Mutations in a minibinder against a PemK/MazF family toxin

The target was a type II toxin-antitoxin system PemK/MazF family toxin.

Target sequence: MFSDKRRGDIWWMVDTHRKPADTCLIRGDRPVIVVSSDSANQTGNTVTVVPMTSSPARLARGDGYCDNVLLLGYGEPSMALPRQVHGADRADLQQYLGHLTDADMRRLDAALQSALGL

Starting binder sequence: MSEEVRELAEEMRENPEKYEIDEDDGDVSLEEAALALLIARMIQDSPKEGKPVTREELEEYADERRDPSMSGFFENALEALEDRLEEVARQ

Predicted complex (target, then binder):
């Protein structure tokens, strides 16, 4: 297999890009979920990811936008943030952390479709 | 359970860096954050402890706080609980 990144994998991503101090985007090194297709992951130097947060305050309001997904059983209770889906350099995904269950992947798929208008 | 929420909220107040409390989270009370974390841990840990959380127990937790700002969290938590109960039943 050309790529060790598969759709549904959870990887620790190093945040190598500075964002403005007033950004509303999630920042910092964090777990991300690979959501690009397995065929896309085998070509080129990028993958597409959805970031995760374990902030308890974001968990409490995690559905201020109905697209967020509560993820349990992977370590700290976390929330996937599908509206912040973005491209990433595959080299920034530095540590494999696990893989989503089929049930959680289905919930994330539905949330991505909703967030992206598909 | 309300005592556990108060204790965790107090710990978050005393240790904001440990719980990643920041300015983006300013419109959520520490009590709301603590409740969300306790519920998430309860759902996550209950299969390992041999006492699965029920929908009734989760709804009872929600009734103790009755905060409309957390309604989306409770919907997410019910979905996660139902998926975990189905996963356990297949074992």
């Amino acid at each position: 297999m050309f790529s060790d990144k598969r759709r549904g994998d959870i990887w620790w991503m190093v945040d190598t890009h500075r964002k403005p101090a007033d950004t509303c985007l999630i920042r910092g090194d964090r777990p991300v979920i690979v959501v690009s297709s397995d065929s896309a992951n085998q070509t080129g130097n990028t993958v597409t990811v959805v970031p995760m947060t374990s902030s308890p305050a974001r968990l409490a309001r995690g559905d201020g936008y109905c697209d967020n997904v509560l993820l349990l059983g992977y370590g700290e209770p976390s929330m996937a943030l599908p509206r912040q889906v973005h491209g990433a350099d595959r080299a920034d995904l530095q540590q494999y952390l696990g893989h989503l269950t089929d049930a959680d992947m289905r919930r994330l798929d539905a949330a991505l479709q909703s967030a992206l208008g598909l | 359970m309300s005592e556990e929420v108060r204790e965790l909220a107090e710990e978050m107040r005393e240790n904001p860096e440990k719980y990643e409390i920041d300015e983006d989270d300013g419109d959520v009370s520490l009590e709301e954050a603590a409740l969300a974390l306790l519920i998430a841990r309860m759902i996550q840990d209950s299969p390992k402890e041999g006492k699965p959380v029920t929908r009734e127990e989760l709804e009872e937790y929600a009734d103790e706080r009755r905060d409309p700002s957390m309604s989306g969290f409770f919907e997410n938590a019910l979905e996660a609980l139902e998926d975990r109960l189905e996963e356990v039943a297949r074992q």

All structures and binding effects described here were predicted by computation, not measured in a laboratory.

The first candidate, M12F, was predicted to bind about as well as the starting design, which remained the incumbent. In the binder's first helix, phenylalanine rested against the target's Pro56 just as methionine had, and the ring found no new partner.

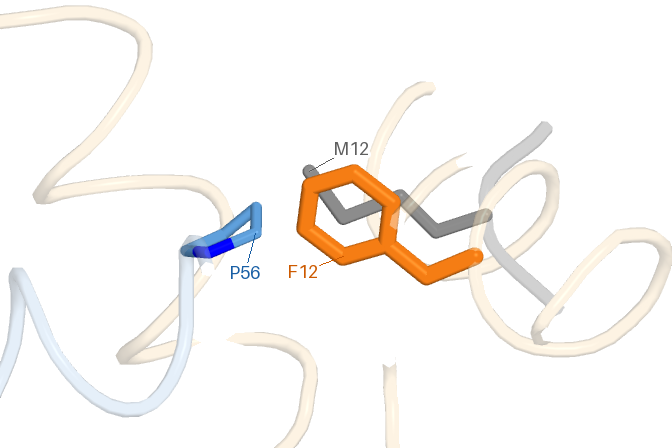
M12F beside the target's Pro56, with the old side chain in gray, the new one in orange and target residues in blue. Only one of the repeated predictions is pictured each time, with dashes for its possible hydrogen bonds; the text follows the consensus of the predictions, so the two can differ.

D25E matched the incumbent in silico and was not kept. This loop residue of the binder traded its contact with the target's Ala57 for salt bridges to Arg58 and Arg61. Exposed charge pairs often yield little because they must compete with water, which may apply here.

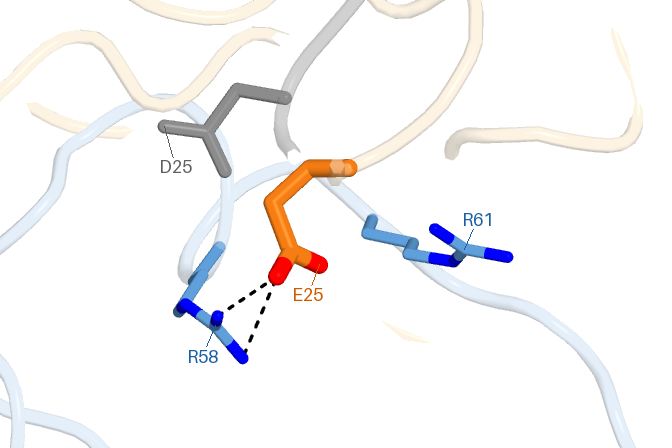
D25E with the target's Arg58 and Arg61.

The candidate combining D27E, A40F and Q44F was predicted to bind worse. In the binder's second helix, Phe40 reached beyond the target's Pro77 to Leu59, Leu70 and Leu72, but Phe44 could not make glutamine's hydrogen bonds to the backbone of target Gly73 and Gly75. The binder's Glu27 only grazed target Arg61, and the binder shifted position. Added bulk, lost hydrogen bonds or both may have been responsible.

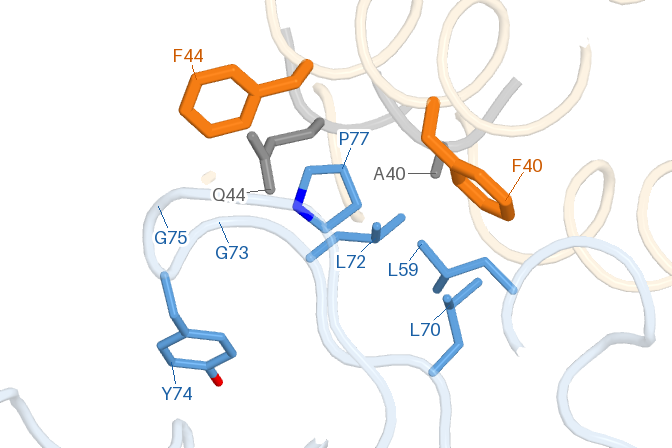
Q44F and A40F among the target's Leu59, Leu70, Leu72, Gly73, Gly75 and Pro77.

Y19Q with I43L underperformed the incumbent in silico by a wide margin. The binder's Tyr19 had lain against target Pro56, and its Ile43 against target Leu72. The candidate could not be placed reliably on the target, so neither its contacts nor each mutation's share of the loss could be established.

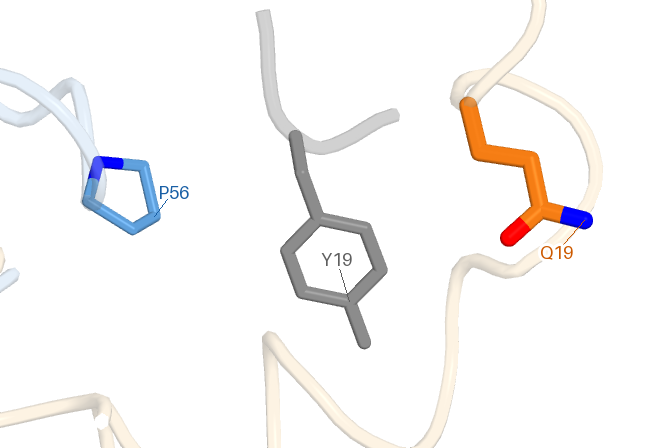
Y19Q near the target's Pro56, laid onto the earlier design's pose.

On its own, Y19L was predicted to bind worse. The loop residue gave up the target's Pro56 and made a backbone hydrogen bond to Ser55 instead, while the binder moved and lost contacts with target Ala57, Leu59 and Leu70. Aromatic rings stack well on proline, and this one probably helped to seat the binder.

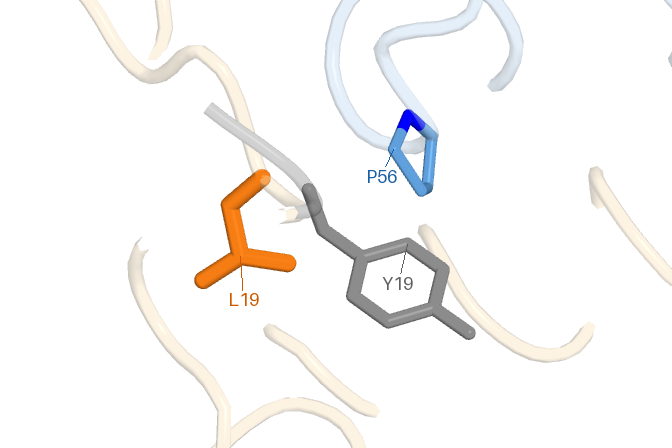
Y19L beside the target's Pro56.

Pairing V28I with E32D left predicted binding essentially unchanged. The binder's Ile28 kept valine's contact with target Arg61 but not with Ala57, while its Asp32, like the glutamate before it, only brushed target Ala60.

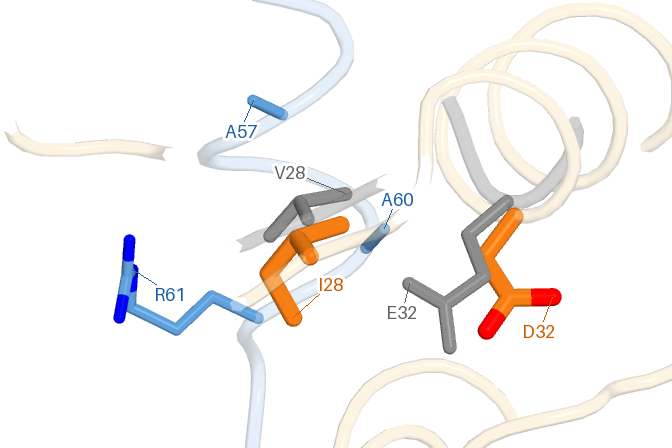
V28I and E32D with the target's Ala57, Ala60 and Arg61.

R41S with G72A also ran level with the incumbent in silico. Binder position 41 skimmed the target's Pro77 before and after, and binder position 72 had no lasting contact in either form. The binder's Tyr19 slipped off target Pro56 at no evident cost, so that contact alone may not explain the tyrosine's value.

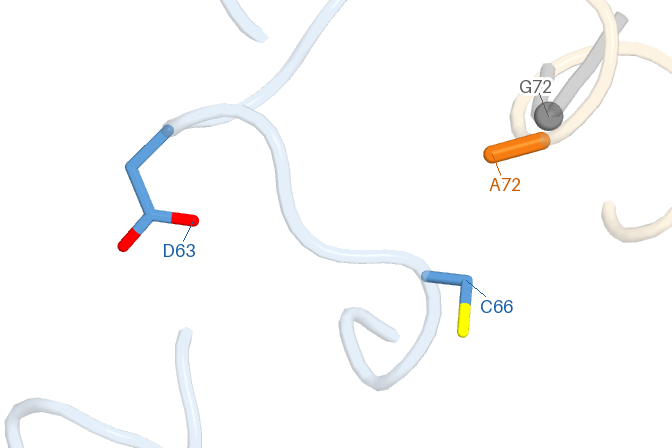
G72A with the target's Asp63 and Cys66.

The candidate carrying Q44L and R84E was predicted to bind far worse, and no dependable complex emerged. The binder's Gln44 had hydrogen-bonded to the backbone of target Gly73 and Gly75, and its Arg84 to that of target Leu72. Neither replacement side chain can donate such a bond, a plausible cause, although the mutations were not separated.

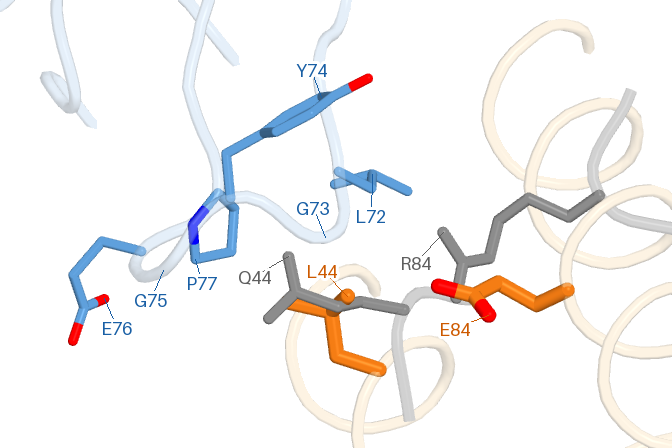
Q44L and R84E by the target's stretch from Leu72 to Pro77.

N76Q outperformed the incumbent in silico and took its place. In the binder's fourth helix, glutamine preserved asparagine's hydrogen bonds to the backbone of target Asn68 and Leu70, and added Val69 to the existing contact with Leu70. The extra methylene apparently improved the fit without sacrificing the amide's chemistry.

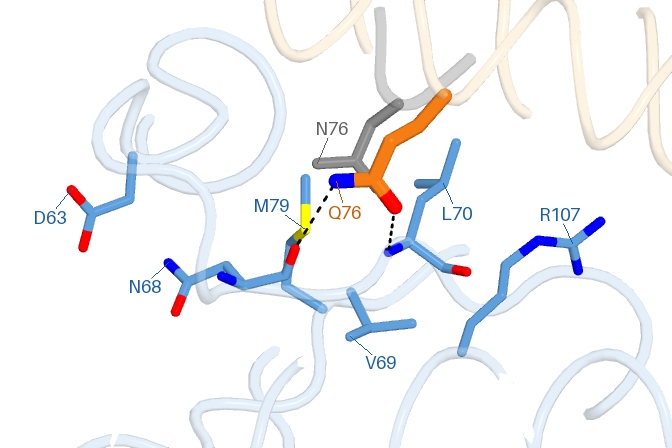
N76Q with the target's Asn68, Val69, Leu70 and neighbouring residues.

Together, L37Y, S69T and E79K made no appreciable difference to predicted binding. The binder's Tyr37 retained leucine's contacts with target Pro56 and Pro77 and added a hydrogen bond to Glu76, whereas its Lys79 forfeited the salt bridge to target Arg107. Binder position 69 stayed peripheral. Gain and loss may have cancelled, or both may have been small.

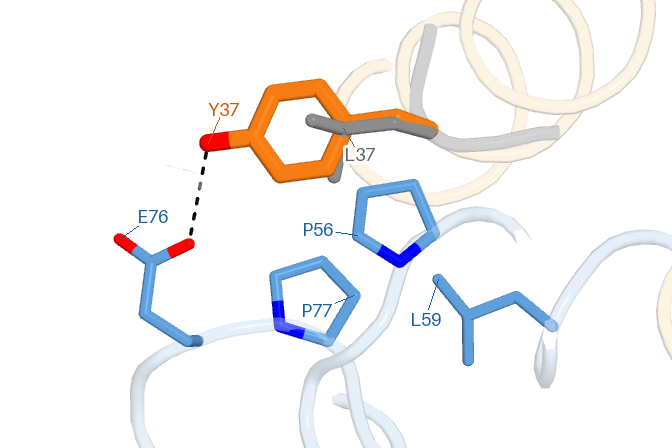
L37Y with the target's Pro56, Leu59, Glu76 and Pro77.

E32V was predicted to bind much like the incumbent. Valine came only fleetingly near the target's Ala60, as glutamate had, so the greasier side chain seemed to have little to bury itself against.

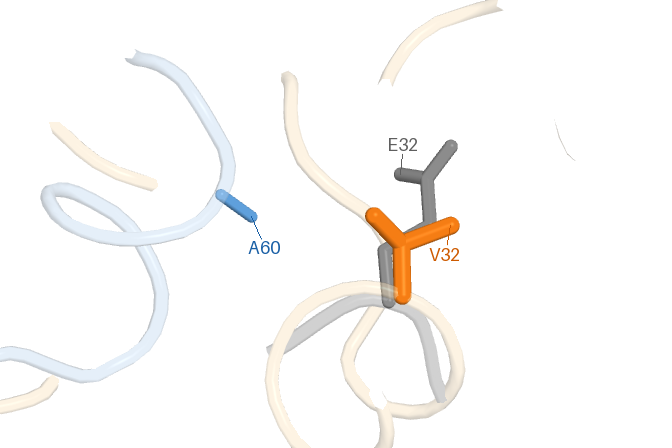
E32V beside the target's Ala60.

A80L with D83P neither outperformed nor underperformed the incumbent in silico. The binder's Leu80 reached target Leu70, Leu72 and Arg107, where alanine had scarcely met Leu72. However, binder positions 83 and 79 both lost their salt bridges to that arginine. These losses, or the strain of proline in a helix, may have offset the closer fit.

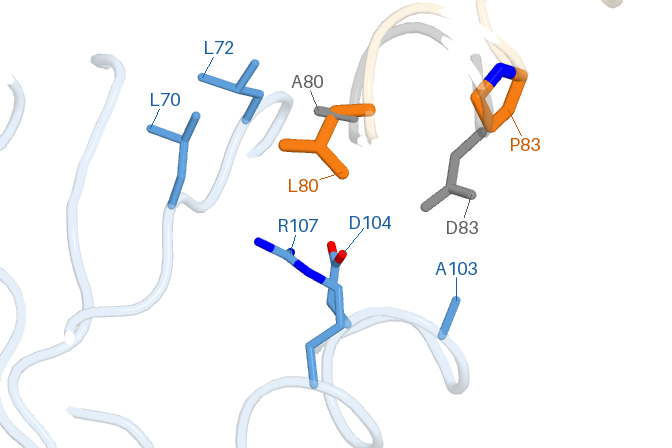
A80L and D83P with the target's Leu70, Leu72, Ala103, Asp104 and Arg107.

Combining E32R and Q44E gave a candidate predicted to bind far worse, with no trustworthy placement on the target. Glutamate has glutamine's shape but lacks the hydrogen-bond donor suited to the backbone of target Gly73 and Gly75. Since binder position 32 had tolerated other changes, Q44E was the likelier cause, though the new arginine could not be excluded.

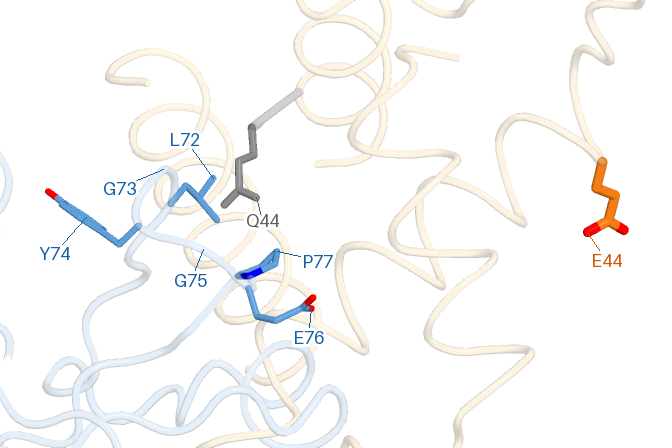
Q44E by the target's stretch from Leu72 to Pro77, laid onto the earlier design's pose.

E20Q with A33F underperformed in silico. The binder's Gln20 settled against target Ser55, and its Phe33 extended from target Pro56 to Ala57 and Ala60. Meanwhile the binder's Val28 lost target Ala57 and Arg61, and its Met70 lost Ala60, suggesting that the ring crowded out its neighbours.

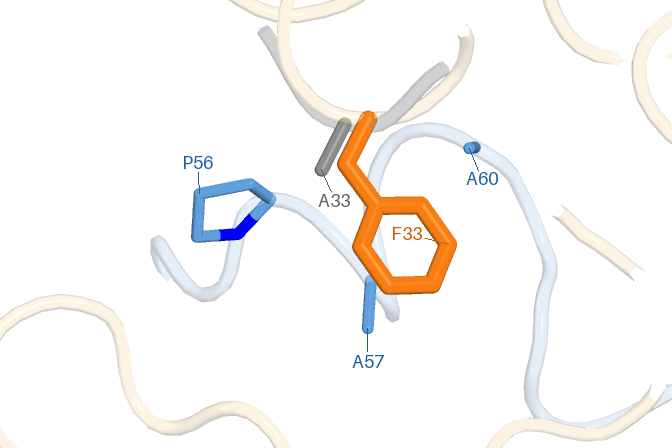
A33F with the target's Pro56, Ala57 and Ala60.

For E32S, predicted binding was on a par with the incumbent. Serine remained at the fringe of the target's Ala60, further evidence that this binder position needed no negative charge.

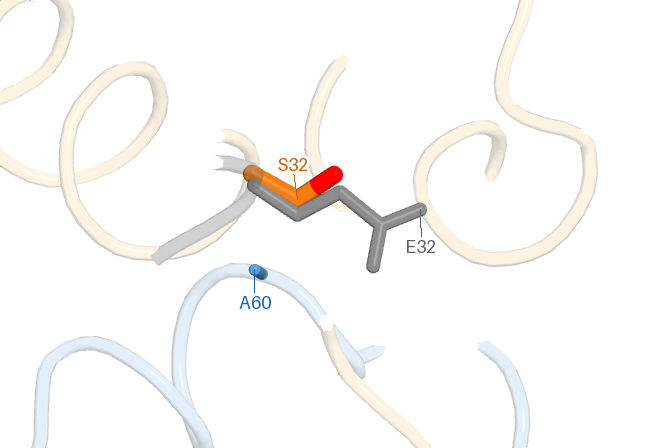
E32S beside the target's Ala60.

The candidate with A33I, L37Y and R41I was predicted to bind worse. The binder's Tyr37 again hydrogen-bonded to target Glu76, and its Ile41 kept arginine's contact with target Pro77. Its Ile33 spread onto target Ala57 and Ala60, while binder residues Val28, Ala36 and Met70 each lost contact with that helix. The resemblance to A33F pointed to excess bulk at position 33, though neither mutation was tried alone.

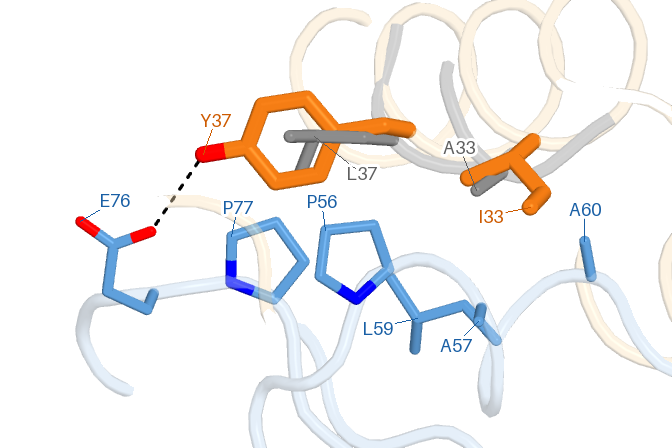
L37Y and A33I with the target's Pro56, Ala57, Leu59, Ala60, Glu76 and Pro77.

E75R with L78R was predicted to bind better, and the pair joined N76Q in a new incumbent. Neither position in the binder's fourth helix had held a lasting contact. Arg78 still had none, but Arg75 formed a salt bridge with the target's Asp63. Turning an acid into a base near that carboxylate was the more evident explanation, although a contribution from Arg78 remained possible.

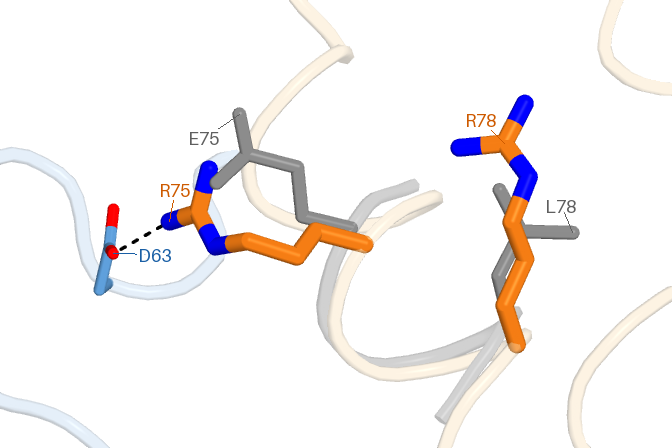
E75R and L78R with the target's Asp63.

The candidate bearing E11D, E32Q and A40S outperformed that incumbent in silico, and all three mutations were kept. The binder's Ser40 touched target Leu72 as well as Pro77, while its Asp11 stayed clear of the target and its Gln32 only brushed target Ala60. Elsewhere, the binder's Glu20 gained a salt bridge to target Arg30, a closer fit against Thr53 and a hydrogen bond to the Ser54 backbone. The contacts did not reveal which mutation brought the gain.

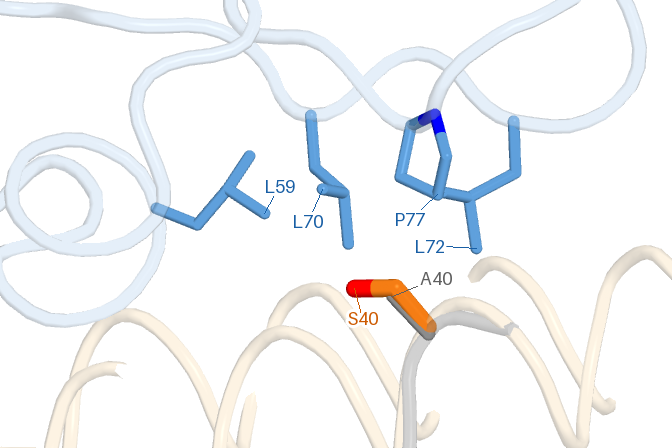
A40S among the target's Leu59, Leu70, Leu72 and Pro77.

This design, carrying E11D, E32Q, A40S, E75R, N76Q and L78R, was the best overall and was predicted to bind far better than the starting binder.

Final binder sequence: MSEEVRELAEDMRENPEKYEIDEDDGDVSLEQAALALLISRMIQDSPKEGKPVTREELEEYADERRDPSMSGFFRQAREALEDRLEEVARQ

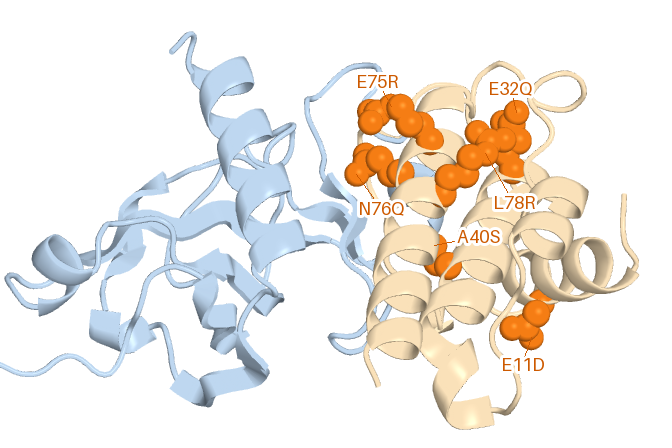
The whole final complex, with the target in pale blue, the binder in pale orange and side chains that differ from the start as orange spheres.

For this target, the predictions favor a binder that covers the nonpolar surface of Pro56, Ala57, Leu59, Ala60, Leu70, Leu72 and Pro77 without crowding it. On the binder, that means tyrosine at 19, nonpolar side chains at 12, 28, 36, 37, 43, 70 and 73, and probably small ones at 33 and 40. They also favor amides facing the target's backbone: binder Gln76 at Asn68 and Leu70, the only gain traced to a single mutation, and binder Gln44 at Gly73 and Gly75.

Around the rim, the favored design sets binder Arg75 against target Asp63, and binder Glu20, Asp22, Asp24 and Asp83 against target Arg30, Arg58, Arg61 and Arg107, respectively, although extra salt bridges did not always help. The predictions argue against replacing the binder's Tyr19 and, on the evidence of combined mutations, against replacing its Gln44 or placing bulky side chains at 33 and perhaps 40.